The target is a TIGR03667 family PPOX class F420-dependent oxidoreductase from Actinomycetes.

Target sequence: MTFEMTDQVLRRLTDDTLVWLTTVTPSGRPAPRLVWFMWLDGASDPSQDAARLAPSRSACLIYSQPGAAKLRHIAVNDRVTLNFNSNELGGDAIVLAGRAELVPDAPSAAEVPGLLAKYAEMLAAIGMTAEHFTGTYTVAMRVIPDHAWTVSA

Starting antibody Fv, numbered sequentially along each chain: VH: QVQLQQSGPRLVRPSQTLSLTCAISGDSVDSSLLGWSWIRQSPSRGLEWLGRTLPAYDGYNDYAVSVKSRITVNPDTSRNQFTLQLNSVTPEDTALYYCARHRIFIGLFLLDYWGQGTLVTVSS VL: QSALTQPASVSGSPGQSITISCTGTSSNIGANNYVSWYQQHPDKAPKVLLYDVSTRLSGVSSRFSGSKSGNTASLTISGLQAEDQADYHCSSFVPDKGFVFGGGTKLTVL

Co-folded model of the target and the binder:
């Protein structure tokens, strides 16, 4: 199974703040929602923190509240997609398919380099401090992509 | 035009759960620019914010410290409404309950649309 | 206890001006400009008059004005009219704490 990381895909994983995560319910229904995420390049950072978060491959890191439905869904069916919004004409569209898993013994979101900086403006806009976010969104999951399809800009 | 219409019981017995519903017309409960709050009012405490839900943000909830252990606020996108559940009520929870919309982003945290109010009495 | 302190009552005669104070702390009123004022007539839900300290909601009379100095916000009503008789509430939004309200001020128009 081959996953090709193009410049387009890497830019969106790096720059975008929101992505649609689709999980599958126990009854087989696709369940999409927008999530915050952080792309981790495991191949270029073999540090102890990278090994804990994405030990052998690059992954999309997502922090969630403990009771969130998406966590229950991936426990039963780990097949997921990540969809990025297209531009207004249907271009620059990206879909990643892959597997989702919980990250055992995950660090706090505060300990993930760049994550809080990435979301500082959104946190302020909704009236949430970084401390409150990290104390509430305590469960980490990761999506390891294994297939992508795209439409150019 | 935005309207918030409340429904729910007006009498609840001590130790039970108070459940109220706020139906929204003219807006979407899952808007990324909006939050949805419950407020109550009593002669002894005045206006008291209880909590909010931000459905567009993973269903994030904020709750007042005074009720945090007993409260749940849930959006229901399919019915375009949100609910209040307050567990283990006592007579001190007797109040006039309001739902309200507030704006987020652009620095505007104001409660600009309110429901009609529901007087809830907690009594044996 | 209310997080914000307002006088319990204030009165004035038609045509006069009155000011209602709302005193908080450096962590709420003093920290940002998320200050709003609400008017509440008997048996009615509160209605927004002002937000962002001094911005009038569309359709609100220019007789209502707001200001802030340090930890105290103020609502001024000029040219008092009988329909101004109501309760007035201030509020502030505090990240992670939500909305906090004053105890309310009953305005009597003599």
């Amino acid at each position: 199974m081959t996953f090709e990381m193009t410049d387009q895909v890497l830019r969106r994983l790096t720059d975008d703040t929101l992505v649609w995560l689709t999980t599958v319910t126990p009854s087989g229904r696709p369940a999409p929602r927008l999530v915050w995420f952080m792309w981790l390049d495991g191949a270029s950072d073999p540090s102890q923190d990278a090994a804990r978060l994405a030990p052998s491959r690059s992954a999309c890191l997502i922090y969630s509240q403990p009771g969130a439905a998406k966590l229950r869904h991936i426990a039963v069916n780990d097949r997921v997609t990540l969809n990025f919004n297209s531009n207004e004409l249907g271009g620059d569209a990206i879909v990643l398919a892959g597997r989702a898993e919980l990250v055992p013994d995950a660090p706090s979101a505060a300990e993930v380099p760049g994550l809080l900086a990435k979301y500082a403006e959104m946190l302020a806009a909704i009236g949430m401090t970084a401390e409150h976010f990290t104390g509430t969104y305590t469960v980490a999951m990761r999506v390891i992509p294994d297939h992508a399809w795209t439409v150019s800009a | 035009q935005v309207q918030l219409q409340q429904s729910g019981p007006r009498l609840v017995r001590p130790s039970q759960t108070l459940s109220l519903t706020c139906a929204i017309s003219g807006d979407s409960v899952d808007s990324s620019l909006l939050g949805w709050s419950w407020i109550r009012q009593s002669p002894s405490r005045g206006l008291e914010w209880l909590g909010r839900t931000l459905p567009a943000y993973d269903g994030y909830n904020d709750y007042a410290v005074s009720v945090k252990s007993r409260i749940t606020v849930n959006p229901d996108t399919s019915r375009n409404q949100f609910t209040l559940q307050l567990n283990s009520v006592t007579p001190e929870d007797t109040a006039l309950y309001y739902c309200a919309r507030h704006r987020i982003f652009i620095g505007l945290f104001l409660l600009d649309y309110w429901g009609q109010g529901t007087l809830v009495t907690v009594s044996s | 206890q209310s997080a914000l302190t307002q006088p319990a009552s204030v009165s004035g005669s038609p045509g006069q001006s009155i000011t209602i104070s709302c005193t908080g702390t450096s962590s709420n009123i003093g920290a940002n400009n998320y200050v709003s004022w609400y008017q509440q007539h008997p048996d009615k839900a509160p209605k927004v008059l002002l937000y962002d300290v001094s911005t009038r909601l569309s359709g609100v009379s220019s007789r209502f004005s707001g200001s802030k100095s340090g930890n105290t916000a103020s609502l001024t009503i000029s040219g008092l009219q009988a329909e101004d008789q109501a309760d007035y509430h201030c509020s502030s939004f505090v990240p992670d704490k939500g909305f906090v309200f004053g105890g309310g001020t009953k305005l009597t128009v003599l």

All structures and binding outcomes described here are computed predictions rather than measurements.

VH Ile104, in CDR-H3, rests against target Ile126. What does Ile104Leu do?

The mutation is predicted to stabilize the complex, and this variant becomes the template, the design on which later mutations are made. Leucine keeps the Ile126 contact, while VH Leu108 now reaches target Ala125. The different branching may let the loop settle better against this helix.

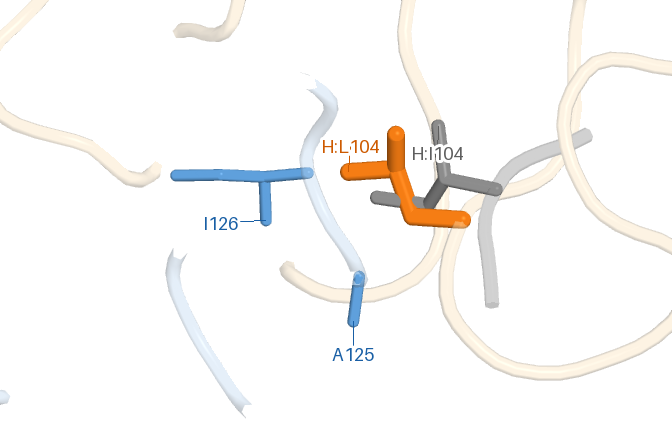
VH Ile104Leu near target Ala125 and Ile126, with the old side chain gray, the new one orange and target residues blue. These views use one predicted model apiece and draw its polar contacts as dashes; the description keeps to bonds found in a majority of the models.

VH His102, also in CDR-H3, has no steady contact with the target. How does His102Arg fare?

It is strongly disfavored by the calculation, so the template stands. Arginine hydrogen-bonds to the backbone of target Ala125 and Ile126, but VH Leu108 loses Ala125, and VH Phe109 loses target Ile126 and Gly127. In this loop, the new bonds seem to cost more packing than they repay.

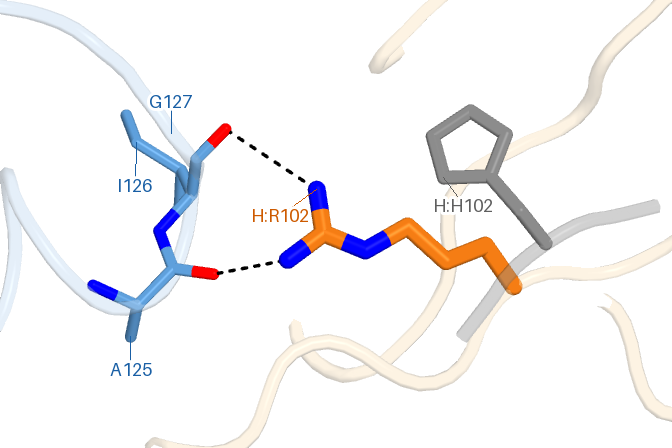
VH His102Arg with target Ala125, Ile126 and Gly127.

VH Ser32, in CDR-H1, makes no lasting contact, whereas VH Phe105, in CDR-H3, lies against target Met122, Ala125 and Ile126 and shares a backbone hydrogen bond with Ala125. What follows from Ser32Tyr/Phe105Glu?

The pair is predicted to boost binding greatly and joins the template. Tyr32 packs against target Leu18 and Leu34 and hydrogen-bonds to target Trp36, while Glu105 only grazes Ala125. VH Ile106 gains target Glu121 and Ala125, although VH Leu108, VH Phe109 and VL Pro95 release target Ala125, Ile126 and Gly127, respectively. Covering the leucine patch plausibly helps, but the two mutations are not separated here.

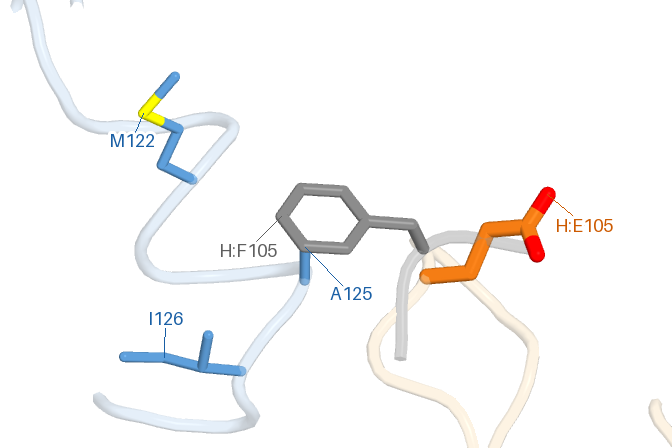
VH Phe105Glu with target Met122, Ala125 and Ile126.

On this new template, VH His102 still lacks a steady target partner. What does His102Arg do here?

The variant is expected to be a stronger binder and becomes the template. Arginine hydrogen-bonds to the backbone of target Ala125 without displacing other contacts. Some of the packing it disrupted earlier is already gone, and removing VH Phe105 may have made room. A mutation's value can depend on its surroundings.

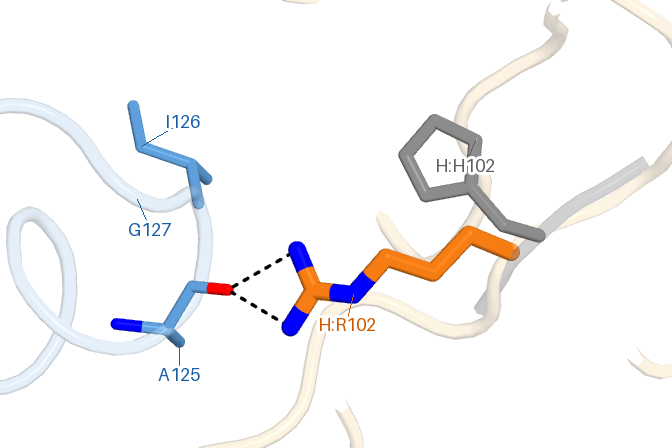
VH His102Arg beside target Ala125, Ile126 and Gly127.

VH Arg52, in CDR-H2, donates a hydrogen bond to the backbone of target Ile126. What is the effect of Arg52Tyr?

It is predicted to diminish binding, and arginine stays. Tyrosine merely brushes Ile126. VH Arg102 picks up a bond to that backbone, but this apparently does not make up for losing the long, flexible donor at position 52.

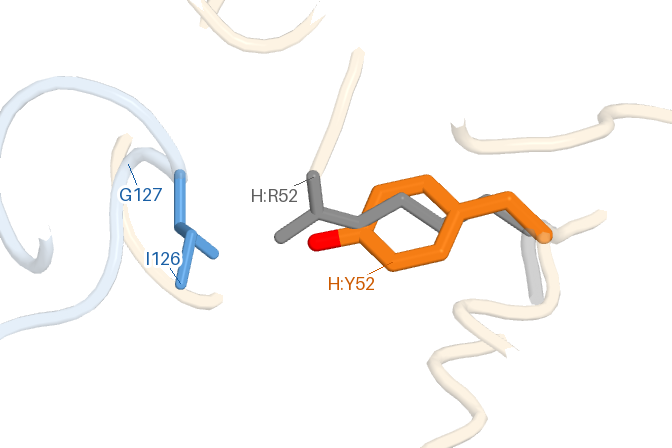
VH Arg52Tyr with target Ile126 and Gly127.

VH Tyr32 contacts target Leu18, Leu34 and Trp36. VH Tyr60, in CDR-H2, sits against target Gln65, Met128, His132 and Thr136 and hydrogen-bonds to His132. How does Tyr32Gln/Tyr60Asn compare with the template?

It is predicted to be severely damaging and is dropped. Gln32 retains only Leu34, and Asn60 trades its packing for a hydrogen bond to target Tyr137. Bonds from VH Arg52 to target Ile126 and from VH Tyr57 to Gln65 also disappear. Smaller polar amides probably cover these surfaces poorly, though each mutation's share is unknown.

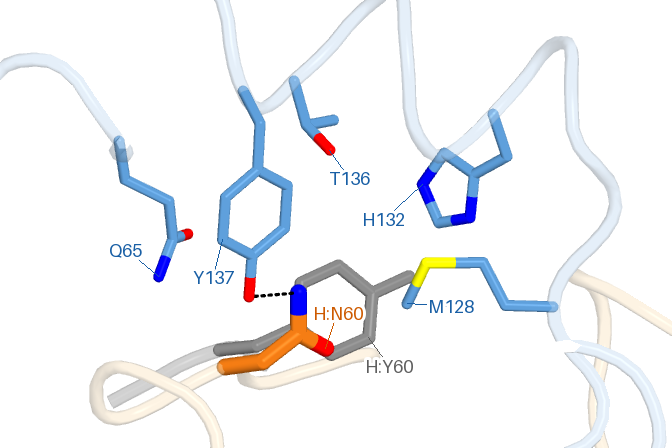
VH Tyr60Asn with target Gln65, Met128, His132, Thr136 and Tyr137.

VH Asp58, in CDR-H2, nestles among target Ser64, Gln65, Ala68 and Tyr137, hydrogen-bonding with Gln65 and forming a salt bridge with target Lys70. What happens with Asp58Tyr?

The calculation strongly disfavors it, and aspartate is kept. Tyrosine lies against target Trp36, Met122 and Ile126 instead, with its backbone bonded to Tyr137. VH Tyr57 moves onto target Leu18, Leu34 and Met122, and VH Tyr32 loses its contacts. The bulky, neutral ring seems unable to use the polar site, shifting the whole pose.

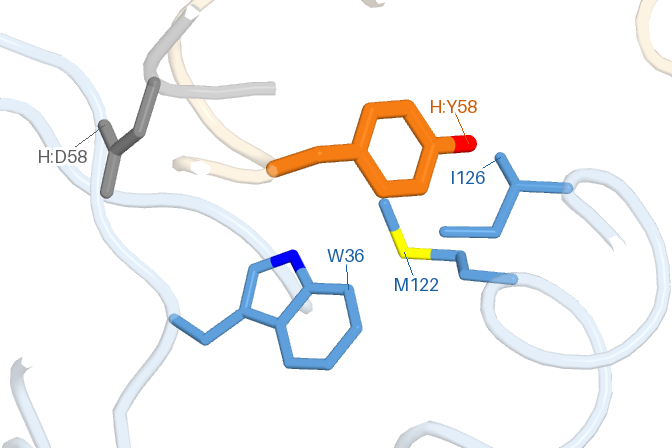
VH Asp58Tyr with target Trp36, Met122 and Ile126, the old binder overlaid on the new pose.

The VH Tyr60 side chain touches target Gln65, Met128, His132 and Thr136. What comes of Tyr60Ile?

The mutation is predicted to destabilize the complex greatly and is not adopted. Isoleucine reaches only target Met128 and Tyr137. VL Asp96 gains a hydrogen bond to His132, but VH Tyr57 and Asp58 each lose a bond to Gln65, and VH Phe109 leaves target Gly127. Hydrophobicity alone appears insufficient, perhaps because a branched chain cannot span what a flat ring does.

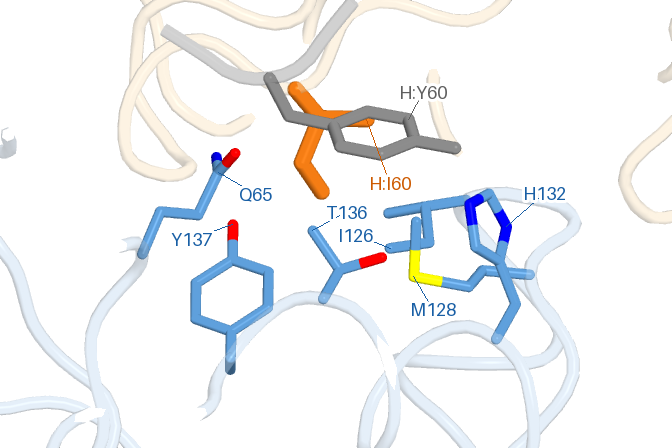
VH Tyr60Ile with target Gln65, Ile126, Met128, His132, Thr136 and Tyr137.

VH Ile106, in CDR-H3, leans on the target helix at Glu121, Ala124 and Ala125. How is Ile106Val received?

It is predicted to be tolerated, with no clear gain, so the template is unchanged. Valine keeps both alanines and gives up Glu121, suggesting that this contact contributes little.

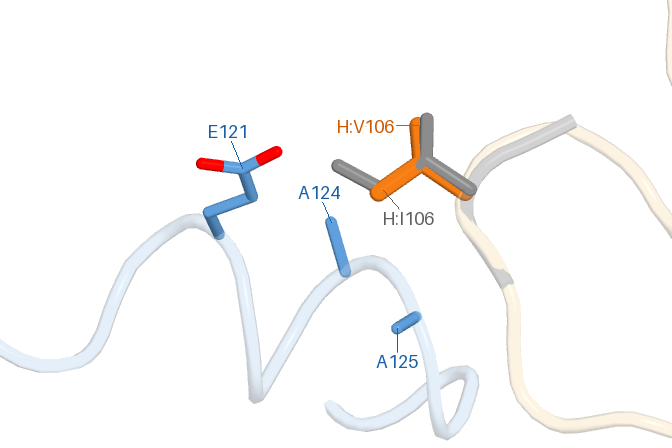
VH Ile106Val with target Glu121, Ala124 and Ala125.

VH Tyr32 covers target Leu18 and Leu34 and hydrogen-bonds to target Trp36. Where does Tyr32Lys lead?

This variant is expected to be a much weaker binder and is set aside. Lysine touches only Leu18. VH Tyr57 gains target Met122 and VH Tyr60 gains target Tyr137, but VH Tyr57 and Asp58 lose contacts with target Gln65. A charged tip probably suits the nonpolar patch badly, and the disturbance seems to spread into CDR-H2.

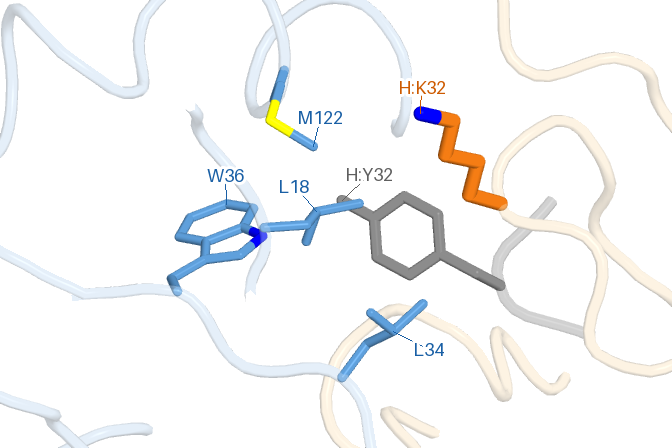
VH Tyr32Lys with target Leu18, Leu34, Trp36 and Met122.

VH Asp58 pairs its charge with target Lys70 while contacting target Ser64, Gln65, Ala68 and Tyr137. What does Asp58Asn change?

Binding is predicted to diminish, so aspartate remains. Asparagine preserves most of the contacts, but it loses Ser64 and replaces the salt bridge with a hydrogen bond to Lys70. Because the two side chains are so alike in shape, the missing negative charge is the likely cause.

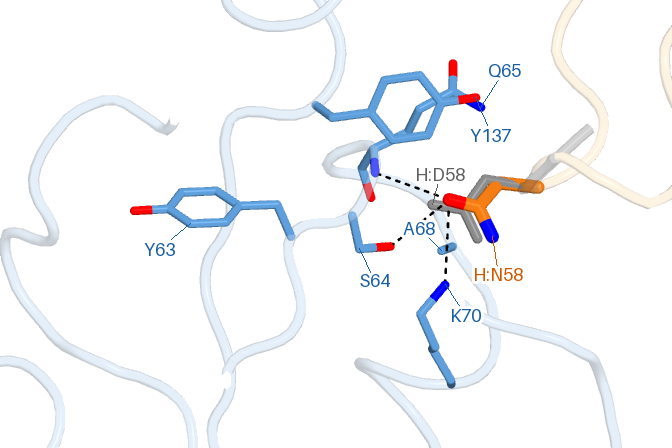
VH Asp58Asn with target Tyr63, Ser64, Gln65, Ala68, Lys70 and Tyr137.

VH Ile106 meets target Glu121, Ala124 and Ala125. What if it is shortened by Ile106Ala?

The calculation rates the variant about level with the template, which is retained. Alanine touches only Ala124. Together with the valine result, this implies that bulk at position 106 matters little, even though the residue is in the interface.

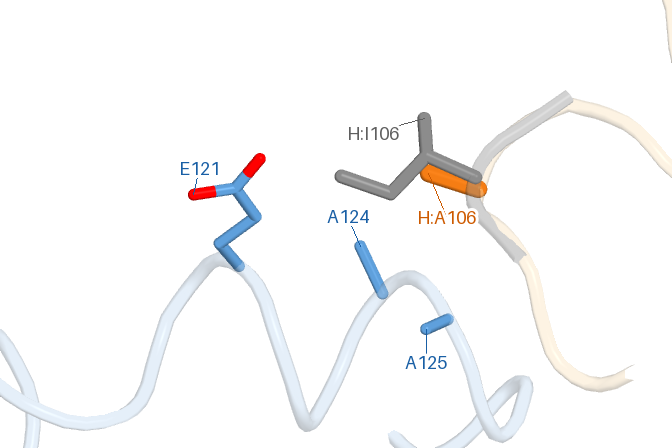
VH Ile106Ala with target Glu121, Ala124 and Ala125.

VH Arg52 bonds to the backbone of target Ile126. VH Tyr57, in the same loop, packs against target Trp36 and Ile126, and its backbone bonds to target Gln65 and Tyr137. How does Arg52Asn/Tyr57Arg fare?

The pair is predicted to be highly damaging and is discarded. No reliable pose emerges, so contacts cannot explain the result or assign it to either mutation.

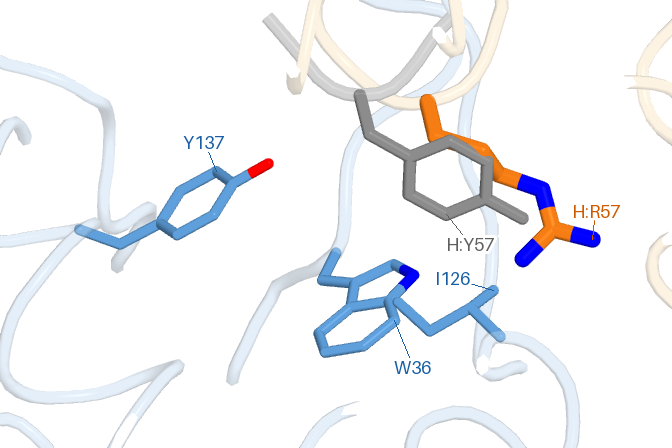
VH Tyr57Arg with target Trp36, Ile126 and Tyr137.

VH Tyr57 and VH Leu104 both touch target Ile126, and Tyr57 also engages target Trp36, Gln65 and Tyr137. What results from Tyr57Ala/Leu104Ile?

The combination is predicted to destabilize the complex, leaving the template in place. Ala57 contacts Trp36 and Tyr137 but loses Ile126 and Gln65, and VH Tyr60 also parts from Gln65. Ile104 touches target Ala125 and Ile126. Removing the ring and undoing the earlier leucine mutation may both contribute.

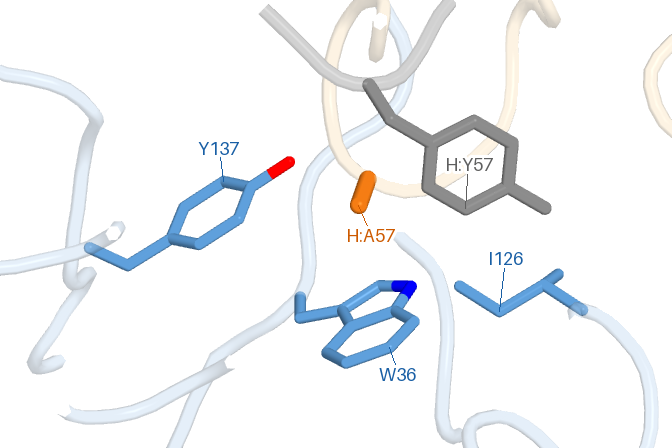
VH Tyr57Ala with target Trp36, Ile126 and Tyr137.

VH Gly59, in CDR-H2, only skims target Gln65. What does adding a side chain through Gly59His do?

Predicted binding is essentially unchanged, and glycine stays. Histidine makes similarly faint contact with Gln65, while VH Tyr60 loses its packing there. The added ring probably finds little target surface to use.

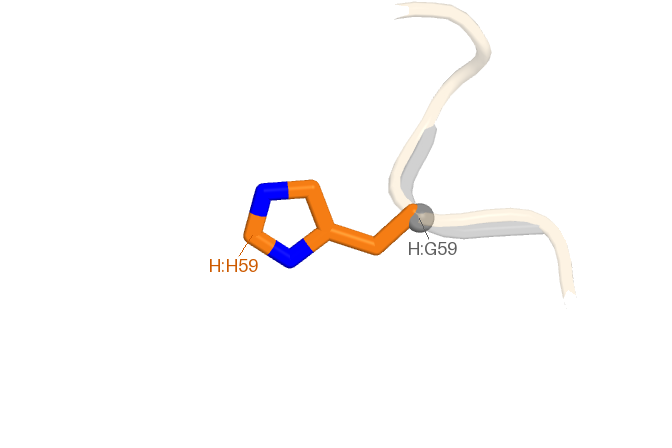
Close-up of VH Gly59His, with no target residue near enough to draw.

VH Tyr60 hydrogen-bonds to target His132 and packs against it and target Gln65, Met128 and Thr136. How does Tyr60Phe compare?

It is predicted to be tolerated without advantage, so the template keeps tyrosine. Phenylalanine still lies against Met128, His132 and Thr136, losing Gln65 and the hydrogen bond, while VL Asp96 gains a bond to His132. Set beside the isoleucine variant, this suggests that the aromatic ring matters much more than the hydroxyl.

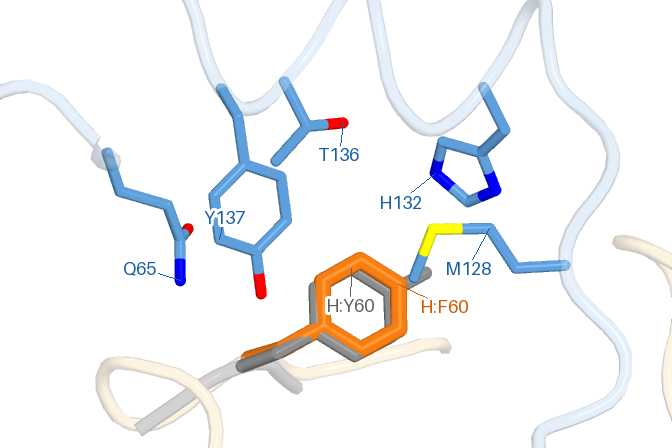
VH Tyr60Phe with target Gln65, Met128, His132, Thr136 and Tyr137.

VH Tyr32 combines packing against target Leu18 and Leu34 with a hydrogen bond to target Trp36. What is the effect of Tyr32Ile?

The calculation neither favors nor disfavors it, and the template stands. Isoleucine contacts both leucines without bonding to Trp36. Since lysine and glutamine each reach only part of this patch, nonpolar coverage seems to be what the position needs.

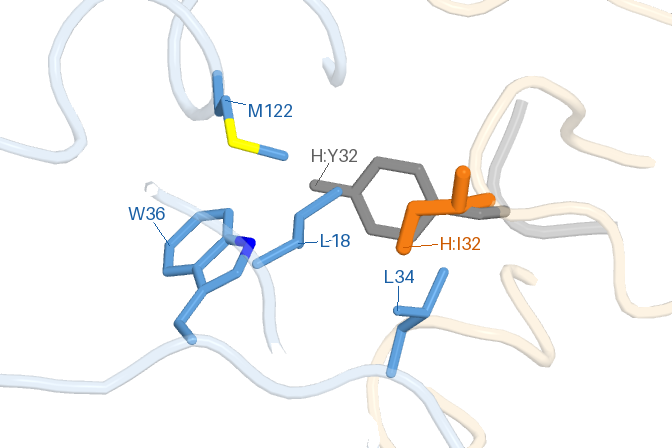
VH Tyr32Ile with target Leu18, Leu34, Trp36 and Met122.

The best design overall carries VH Ser32Tyr/His102Arg/Ile104Leu/Phe105Glu with VL unchanged. It is expected to be a much stronger binder than the start, and its interface is modelled with confidence.

Final sequence: VH: QVQLQQSGPRLVRPSQTLSLTCAISGDSVDSYLLGWSWIRQSPSRGLEWLGRTLPAYDGYNDYAVSVKSRITVNPDTSRNQFTLQLNSVTPEDTALYYCARRRLEIGLFLLDYWGQGTLVTVSS VL: QSALTQPASVSGSPGQSITISCTGTSSNIGANNYVSWYQQHPDKAPKVLLYDVSTRLSGVSSRFSGSKSGNTASLTISGLQAEDQADYHCSSFVPDKGFVFGGGTKLTVL

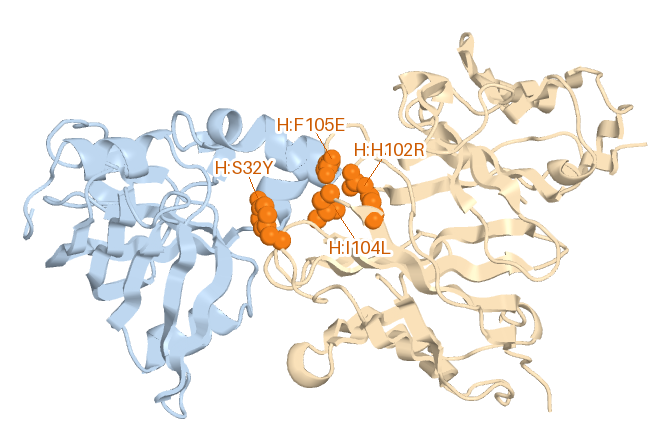
The whole final complex, with the target pale blue, the binder pale orange and side chains that differ from the start as orange spheres.

Against this target, the predictions favor a sizeable hydrophobic side chain, tyrosine or isoleucine, at VH 32 to cover target Leu18 and Leu34. They favor aspartate at VH 58 to pair with target Lys70, and an aromatic ring at VH 60 against target Met128, His132 and Thr136. Around target Ala125 and Ile126, they prefer leucine at VH 104 and arginines at VH 52 and 102 that bond to the target backbone, although Arg102 is favored only once VH Ser32Tyr/Phe105Glu is present. VH Tyr57 appears worth keeping, but is never mutated alone. VH Phe109, VL Phe93 and VL Asp96 complete the modelled interface around target Gly127, with their preferences untested.

VH 106 is predicted to tolerate smaller side chains, and VH 59 to accept histidine. The calculations argue against lysine at VH 32, tyrosine at VH 52, a neutral or bulky residue at VH 58, and loss of the ring at VH 60.